# Nanobody substitutions against a CHC2 zinc finger protein

The target was a CHC2 zinc finger domain-containing protein from Comamonadaceae.

Target sequence: MKHISRKPAASSRTPSGYTGFSKRPSAKSSWVEIDPSVVFEDLLPDLAHGNNGFAWACCVFHDDNNPSLCVNVESGWYKCMSSNCGATGSNIVGFVSRLLGYEYAETRDYLEQHYG

Starting nanobody, numbered sequentially along the chain: EVQLVESGGGLVQPGGSLRLSCAASGRTDSILTIGWFRQAPGKGRELVASIIVFIDRMYYPDSVEGRFTISRDNAKRMVYLQMNSLRAEDTAVYYCAARLFGDTSGSFPYWGQGTQVTVSS

A model of the two together, with the target as the first chain:
């Protein structure tokens, strides 16, 4: 596809465990588009594919033995259907950032390193 | 619950090397990600290496890429940070931190006490 450049919105622990820098990514300058399906397959073991790009897994955002996390492998959208969790987002960068605890800029760097 | 203890810090000359160790105990089978962070005086904590444990996948920011290497010894429940070609700007307290599967509490909830690394001629 067109890649013009390689590269365009409850129990916390102690405050000392919190990252000391918070840098919001401002623009997608050289972001390489990453296939969400490859990322979801790597990060969600036992992903069960359904129709229209939707798939299910046990949620990784809370302790859950039921396949309550729905993702779309084409768009990167995700939502946990458990009322006690409700984790949701519209893209793969946000999913990985929430899952791994990386800041947005580090998450994009991680994704480019491993999938770009 | 996980406990983390760092060791291996010290004084080293520019261009030198150190290997930091992080001993993990407690529910170590539940660890998703281990990261090494550093904090220089007057600055915030900065991620310098991490590993997603179950797929053995590493990340390094540009400032240390090629100089720092994270590794694990699963039998000993140890994580290491090999730091080569050290520079004065690498002077900081270095922390090992962990995030568990199912953790919803933010970035890294479990931290060691830190180990001082000083790079000075």
């Amino acid at each position: 596809m067109k890649h013009i450049s390689r590269k365009p919105a409850a129990s916390s622990r102690t405050p000392s465990g919190y990252t000391g820098f918070s840098k919001r990514p401002s623009a997608k300058s050289s972001w390489v588009e990453i296939d969400p399906s490859v990322v979801f397959e790597d990060l969600l073991p036992d992903l069960a594919h359904g129709n229209n790009g939707f798939a299910w897994a046990c949620c990784v955002f809370h302790d859950d033995n039921n396949p309550s996390l729905c993702v779309n492998v084409e768009s990167g959208w995700y939502k946990c259907m458990s009322s006690n969790c409700g984790a949701t987002g519209s893209n793969i960068v946000g999913f990985v950032s929430r899952l791994l605890g990386y800041e947005y800029a580090e998450t994009r760097d991680y994704l480019e390193q491993h999938y770009g | 619950e996980v406990q983390l203890v760092e060791s291996g810090g010290g004084l080293v000359q520019p261009g030198g090397s150190l290997r930091l160790s992080c001993a993990a105990s407690g529910r170590t089978d539940s660890i998703l990600t281990i990261g090494w962070f550093r904090q220089a005086p007057g600055k915030g904590r900065e991620l310098v290496a991490s590993i997603i444990v179950f797929i053995d996948r590493m990340y390094y920011p540009d400032s240390v890429e090629g100089r720092f290497t994270i590794s694990r010894d699963n039998a000993k429940r140890m994580v290491y940070l090999q730091m080569n070609s050290l520079r004065a700007e690498d002077t900081a307290v270095y922390y090992c931190a962990a995030r568990l599967f199912g953790d919803t509490s933010g970035s890294f909830p479990y931290w060691g006490q830190g180990t001082q690394v000083t790079v000075s001629s």

All structures and binding effects here were computed, and none was tested by experiment.

## Y59W and S105N

With Y59W in CDR2 and S105N in CDR3, the modelled interaction got weaker than in the starting design. Binder Tyr59 had rested against target Glu106, Asp109, Tyr110 and Gln113 and hydrogen-bonded to Asp109, whereas binder Ser105 had no consistent partner. The variant could not be placed reliably. Tryptophan's extra bulk and missing hydroxyl may have suited this helix poorly, but neither substitution was tried alone.

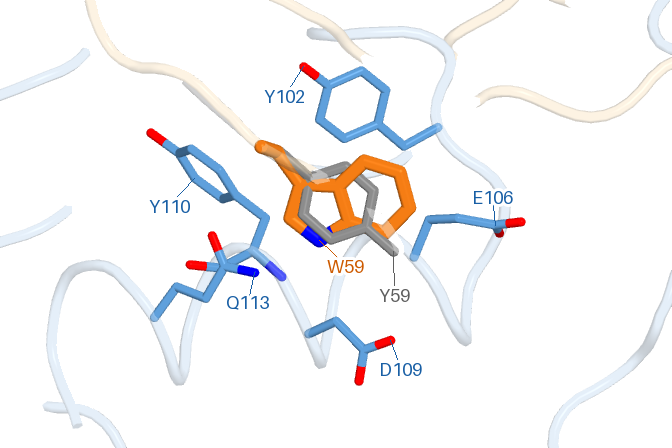
Y59W overlaid on the earlier pose, with the old side chain in gray, the new one in orange and target residues, including Asp109 and Tyr110, in blue. Dashes in these pictures mark polar contacts in a single prediction; some don't hold up in repeat predictions, and the text doesn't count them.

## S50W

S50W, in CDR2, came out behind the starting design in the prediction. The binder's small Ser50 had sat against target Tyr102 and formed a hydrogen bond with it. No dependable pose emerged with tryptophan, suggesting too little room for its double ring.

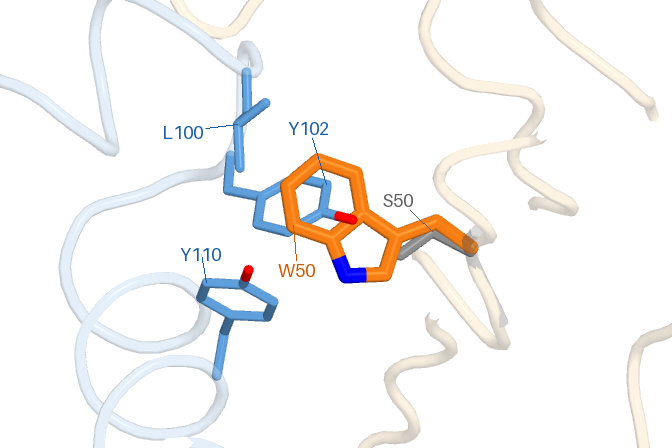
S50W overlaid on the earlier pose, beside target Leu100, Tyr102 and Tyr110.

## S107T

The CDR3 substitution S107T left the modelled interaction about the same. Binder Ser107 had only grazed target Gly101. With threonine the pose shifted and this position had no consistent contact, so the added methyl group apparently offered little. The starting design was retained.

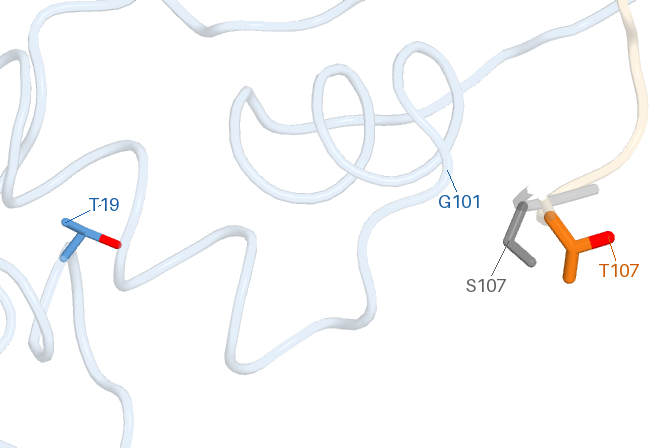
S107T with target Thr19 and Gly101.

## R57F and G102I

Pairing R57F in CDR2 with G102I in CDR3 was disfavored by the calculation. Binder Arg57 had formed a salt bridge with target Asp42, lain against Tyr110 and His114, and hydrogen-bonded to His114 and Tyr115. Binder Gly102 had shared a backbone hydrogen bond with target Val60.

The new pose was uncertain. Phenylalanine supplies neither arginine's charge nor its side-chain hydrogen bonds, although a branched isoleucine could also have strained CDR3.

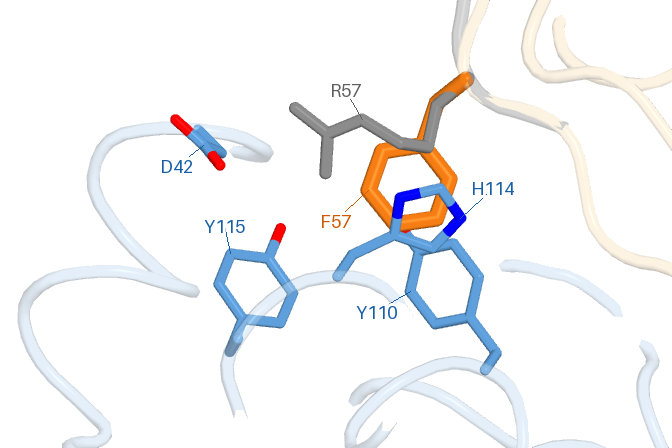
R57F overlaid on the earlier pose, with target Asp42, Tyr110, His114 and Tyr115.

## R99Y

R99Y in CDR3 weakened the modelled interaction. Binder Arg99 had hydrogen-bonded to the backbone of target Arg98 and Leu99, near a helix end, while lying against Leu100 and Gly101. Arginine is well suited to reaching exposed backbone carbonyls. A stiffer tyrosine probably could not do the same, though its placement was too uncertain to tell.

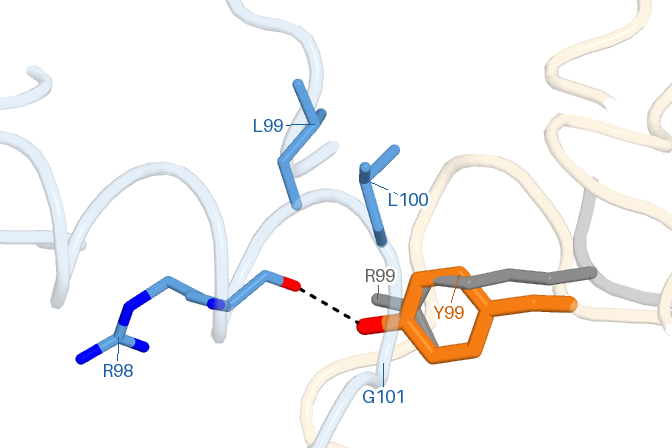
R99Y with target Arg98, Leu99, Leu100 and Gly101.

## I55E and R57P

A design with I55E and R57P, both in CDR2, fell behind the starting nanobody in the prediction. It had no reliable pose. Binder Ile55 had skimmed target Asp42, Leu43 and Tyr110, so glutamate may have brought like charges together. Proline removed the binder arginine that paired with Asp42 and could also have bent the backbone. Either substitution might explain the loss.

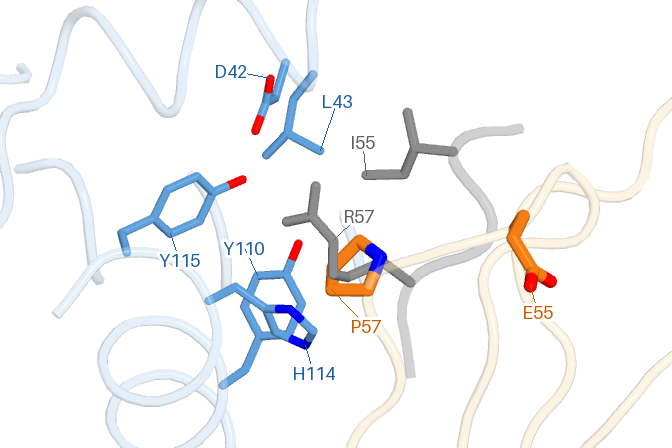
I55E and R57P overlaid on the earlier pose, near target Asp42, Leu43 and Tyr110.

## R99L and F108M

The calculation disfavored the CDR3 pair R99L and F108M. Leucine's side chain cannot donate the hydrogen bonds that binder Arg99 had made to the target backbone, while binder Phe108 had only brushed target Leu100 and Gly101. Losing the arginine would fit both this result and R99Y, but the pose was unresolved and methionine may have contributed.

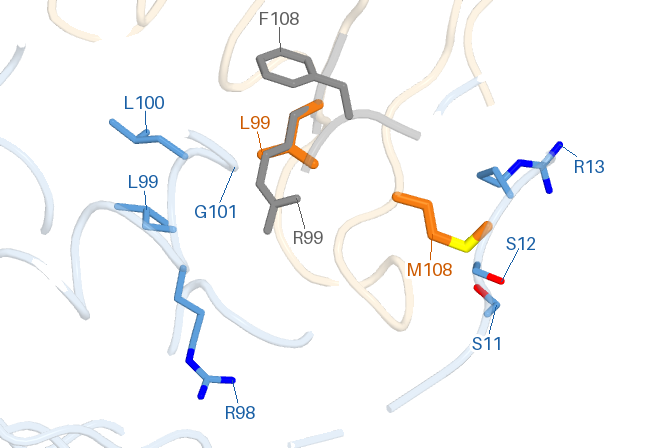
R99L and F108M overlaid on the earlier pose, with target Ser11 to Arg13 and Arg98 to Gly101.

## R57W

On its own, R57W made the modelled interaction weaker, leaving the starting nanobody as the best design so far. Tryptophan might in principle lie against target Tyr110 and His114, but it cannot form a salt bridge with Asp42, and no trustworthy pose resulted. This single substitution suggested that aromatic bulk could not replace arginine's charge and flexible reach.

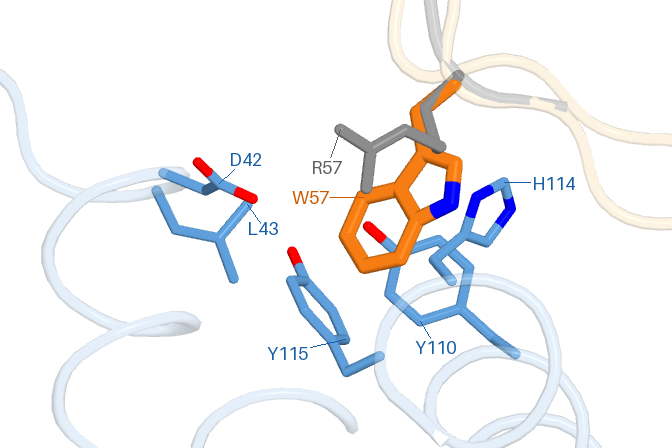
R57W overlaid on the earlier pose, among target Asp42, Leu43, Tyr110, His114 and Tyr115.

## G102F

With G102F in CDR3, the modelled interaction became much stronger, and this became the best design so far. Binder Gly102 had offered just its backbone hydrogen bond to target Val60. In a shifted pose, phenylalanine instead nestled against a stretch of target loop: Val60, Phe61, His62 and Asp63.

A broad, flat ring suits valine and aromatic neighbors, and burying that surface probably drove the gain. The earlier G102I had come with R57F, so it did not reveal whether isoleucine could serve here too. Phe102 was carried forward in the binder.

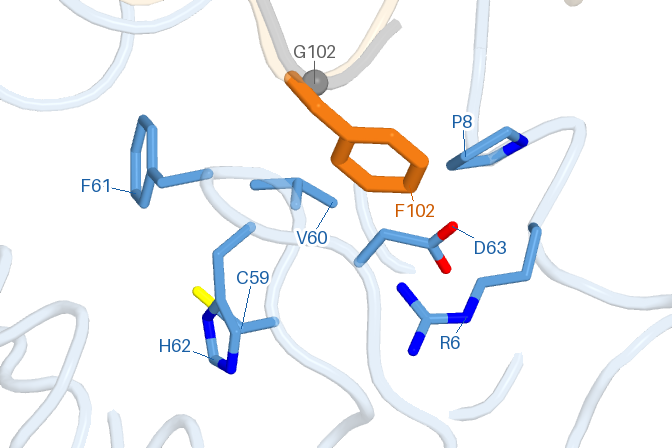
G102F with the old binder overlaid on the new pose, beside target residues including Val60, Phe61, His62 and Asp63.

## I52N and F101Y

Adding I52N in CDR2 and F101Y in CDR3 put the design far behind its G102F parent in the prediction. Binder Ile52 had made nonpolar contact with target Leu100 and Tyr110, whereas binder Phe101 had no regular partner. A polar asparagine on that hydrophobic patch was a plausible cause, but the variant could not be positioned with confidence and the two effects were not separated.

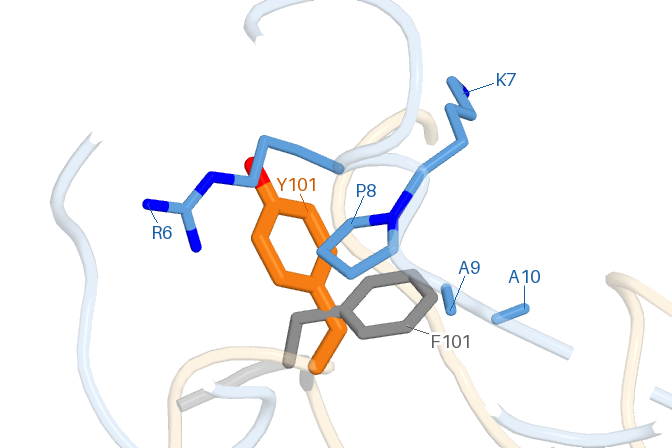
F101Y overlaid on the earlier pose, near target Arg6 to Ala10.

## Y59V

Y59V was strongly disfavored by the calculation. In the best design so far, binder Tyr59 spanned target Tyr102, Glu106, Asp109, Tyr110 and Gln113 and hydrogen-bonded to Asp109. Valine gave no convincing pose. It lacks the hydroxyl and was probably too short to cover this surface. Together with the design containing Y59W, this hinted that tyrosine's particular shape and polar tip mattered.

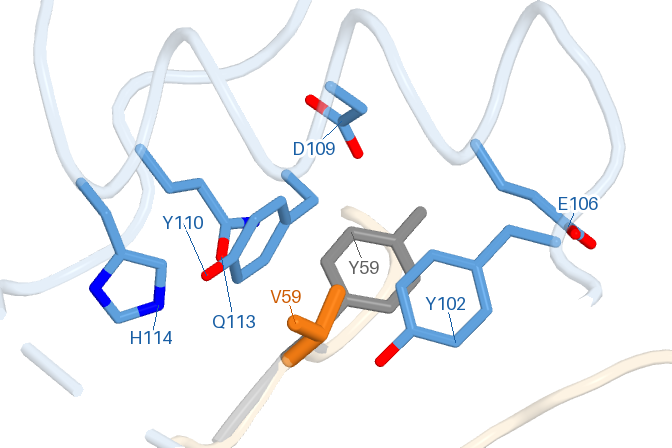
Y59V overlaid on the earlier pose, facing target residues including Glu106, Asp109, Tyr110 and Gln113.

## R57Y and F102Y

Introducing R57Y and F102Y together made the modelled interaction far weaker. The first removed the charge that paired with target Asp42, as every earlier replacement of binder Arg57 had. The second added a hydroxyl to the ring lying against target Val60 to Asp63. With the pose in doubt and the arginine gone, the design could not show whether that hydroxyl was tolerated.

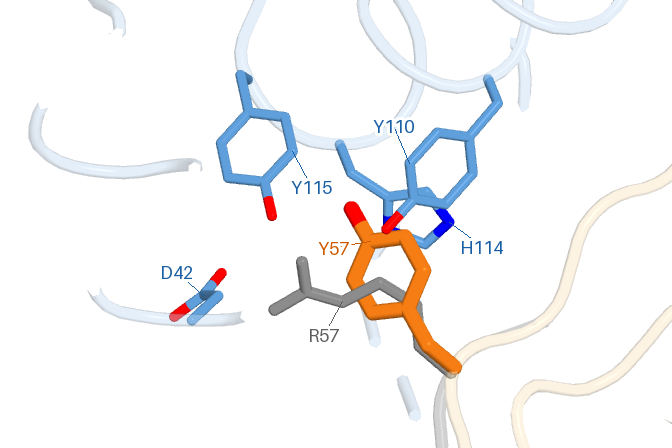
R57Y overlaid on the earlier pose, with target Asp42, Tyr110, His114 and Tyr115.

## M58T and S107G

M58T in CDR2, combined with S107G in CDR3, came out ahead in the prediction, and both joined G102F in the best design so far. Binder Thr58 kept methionine's backbone hydrogen bond to target His114, and binder Gly107 grazed target Gly101 much as serine had. Elsewhere, binder Tyr59 lost its contact with target Glu106.

These contacts did not explain the gain. Threonine may have favored an extended backbone, or glycine may have relaxed CDR3, but neither could be credited alone.

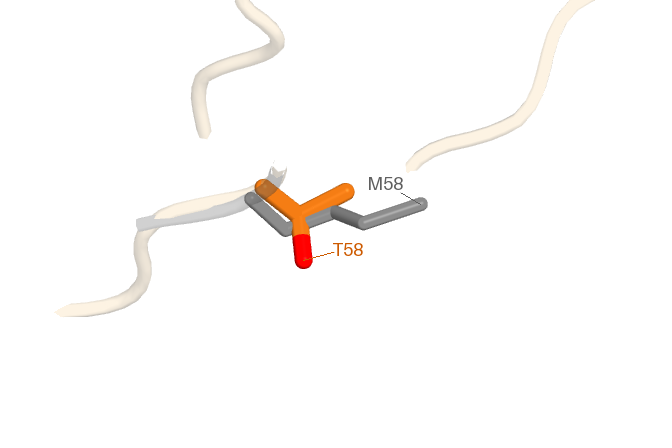
M58T, with no target residue near enough to be drawn.

## I55S and F108R

The pair I55S and F108R dropped far behind the best design so far in the prediction. Binder Ile55 had only light contact with target Asp42 and Leu43, but binder Phe108 now sat against target Gly101 and Tyr102. Arginine may have put a charge where a ring fitted, while serine gave up hydrophobic bulk in CDR2. No reliable pose was available to distinguish these explanations.

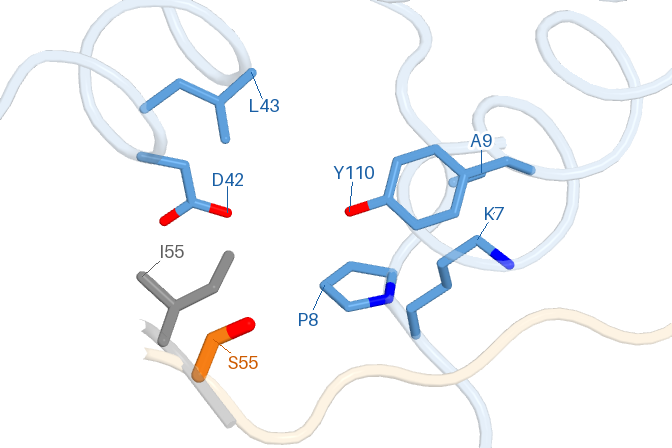
I55S with target Lys7 to Ala9, Asp42, Leu43 and Tyr110.

## I55Q and F101I

I55Q with F101I was heavily disfavored by the calculation. Locally, little changed: binder Gln55 skimmed target Asp42, Leu43 and now Tyr110, and binder position 101 still had no consistent partner.

However, the pose shifted. Binder Phe54 lost contact with target Leu43, and binder Arg57 lost a hydrogen bond it had been making to target Tyr110. Those losses may have outweighed two apparent benefits, as binder Tyr59 regained target Glu106 and binder Asp62 moved away from the like-charged target Asp109. Either substitution could have caused the shift.

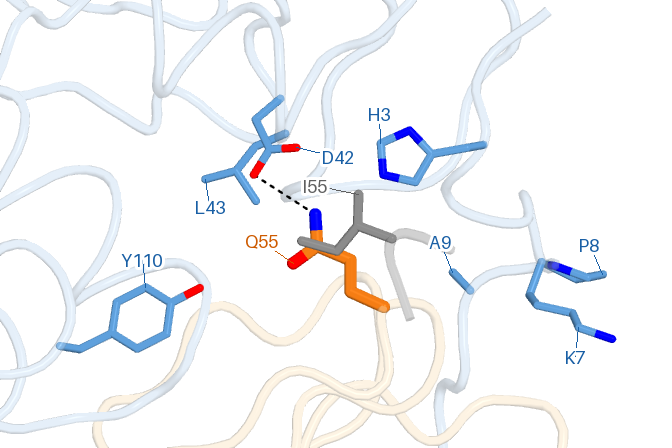
I55Q with target residues including Asp42, Leu43 and Tyr110.

## I55L

I55L came out about level in the prediction and was not carried forward. Like isoleucine, leucine only brushed target Asp42 and Leu43. Binder Arg99 lost its contact with target Gly101 at no evident cost. A similarly sized hydrophobic side chain therefore seemed acceptable at binder position 55.

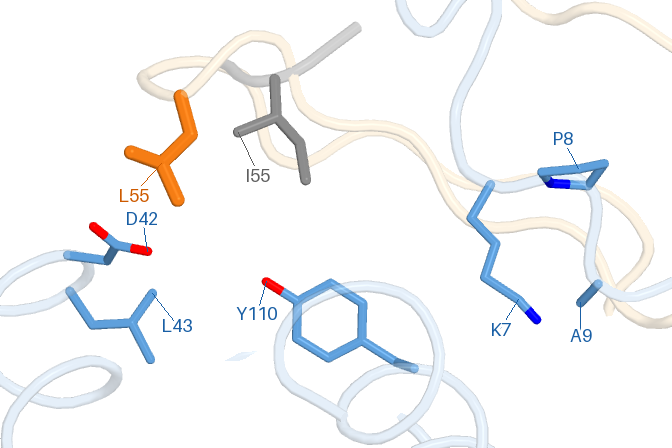
I55L with target Lys7 to Ala9, Asp42, Leu43 and Tyr110.

## M58T, G102F and S107G together

The best design overall carried M58T, G102F and S107G. Its modelled interaction was much stronger than the starting nanobody's, and its interface was predicted with confidence.

Final sequence: EVQLVESGGGLVQPGGSLRLSCAASGRTDSILTIGWFRQAPGKGRELVASIIVFIDRTYYPDSVEGRFTISRDNAKRMVYLQMNSLRAEDTAVYYCAARLFFDTSGGFPYWGQGTQVTVSS

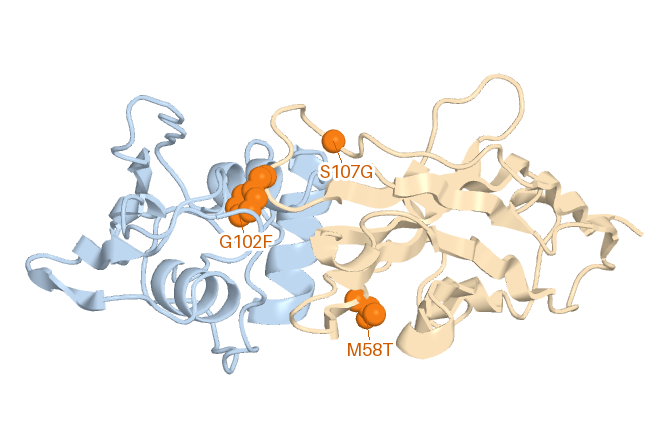
The whole final complex, with the target pale blue, the binder pale orange and the side chains that differ from the start as orange spheres.

The predictions favored a binder that covered the target's helices and also reached its Val60 to Asp63 loop. Phenylalanine at binder position 102 supplied that reach and gave the clearest gain. On the helices, the preferred binder residues were Arg57 for target Asp42, Tyr110 and Tyr115, Tyr59 for the surface around target Asp109, and Arg99 for the backbone of target Arg98 and Leu99.

Around target Leu100 and Tyr102, the favored binder kept a small, polar Ser50 and hydrophobic Ile52 and Phe108, though the latter two were changed only in paired substitutions. Binder Leu32, Thr33, Leu47 and Phe54 added contacts but were never varied. Binder Thr58 and Gly107 were favored as a pair.

The calculations argued against replacing either interface arginine with an uncharged residue, crowding binder position 50 or shortening binder Tyr59. More tentatively, they favored keeping binder position 55 hydrophobic and binder Phe101 intact, since a design that changed both fell far behind even though neither made much contact with the target.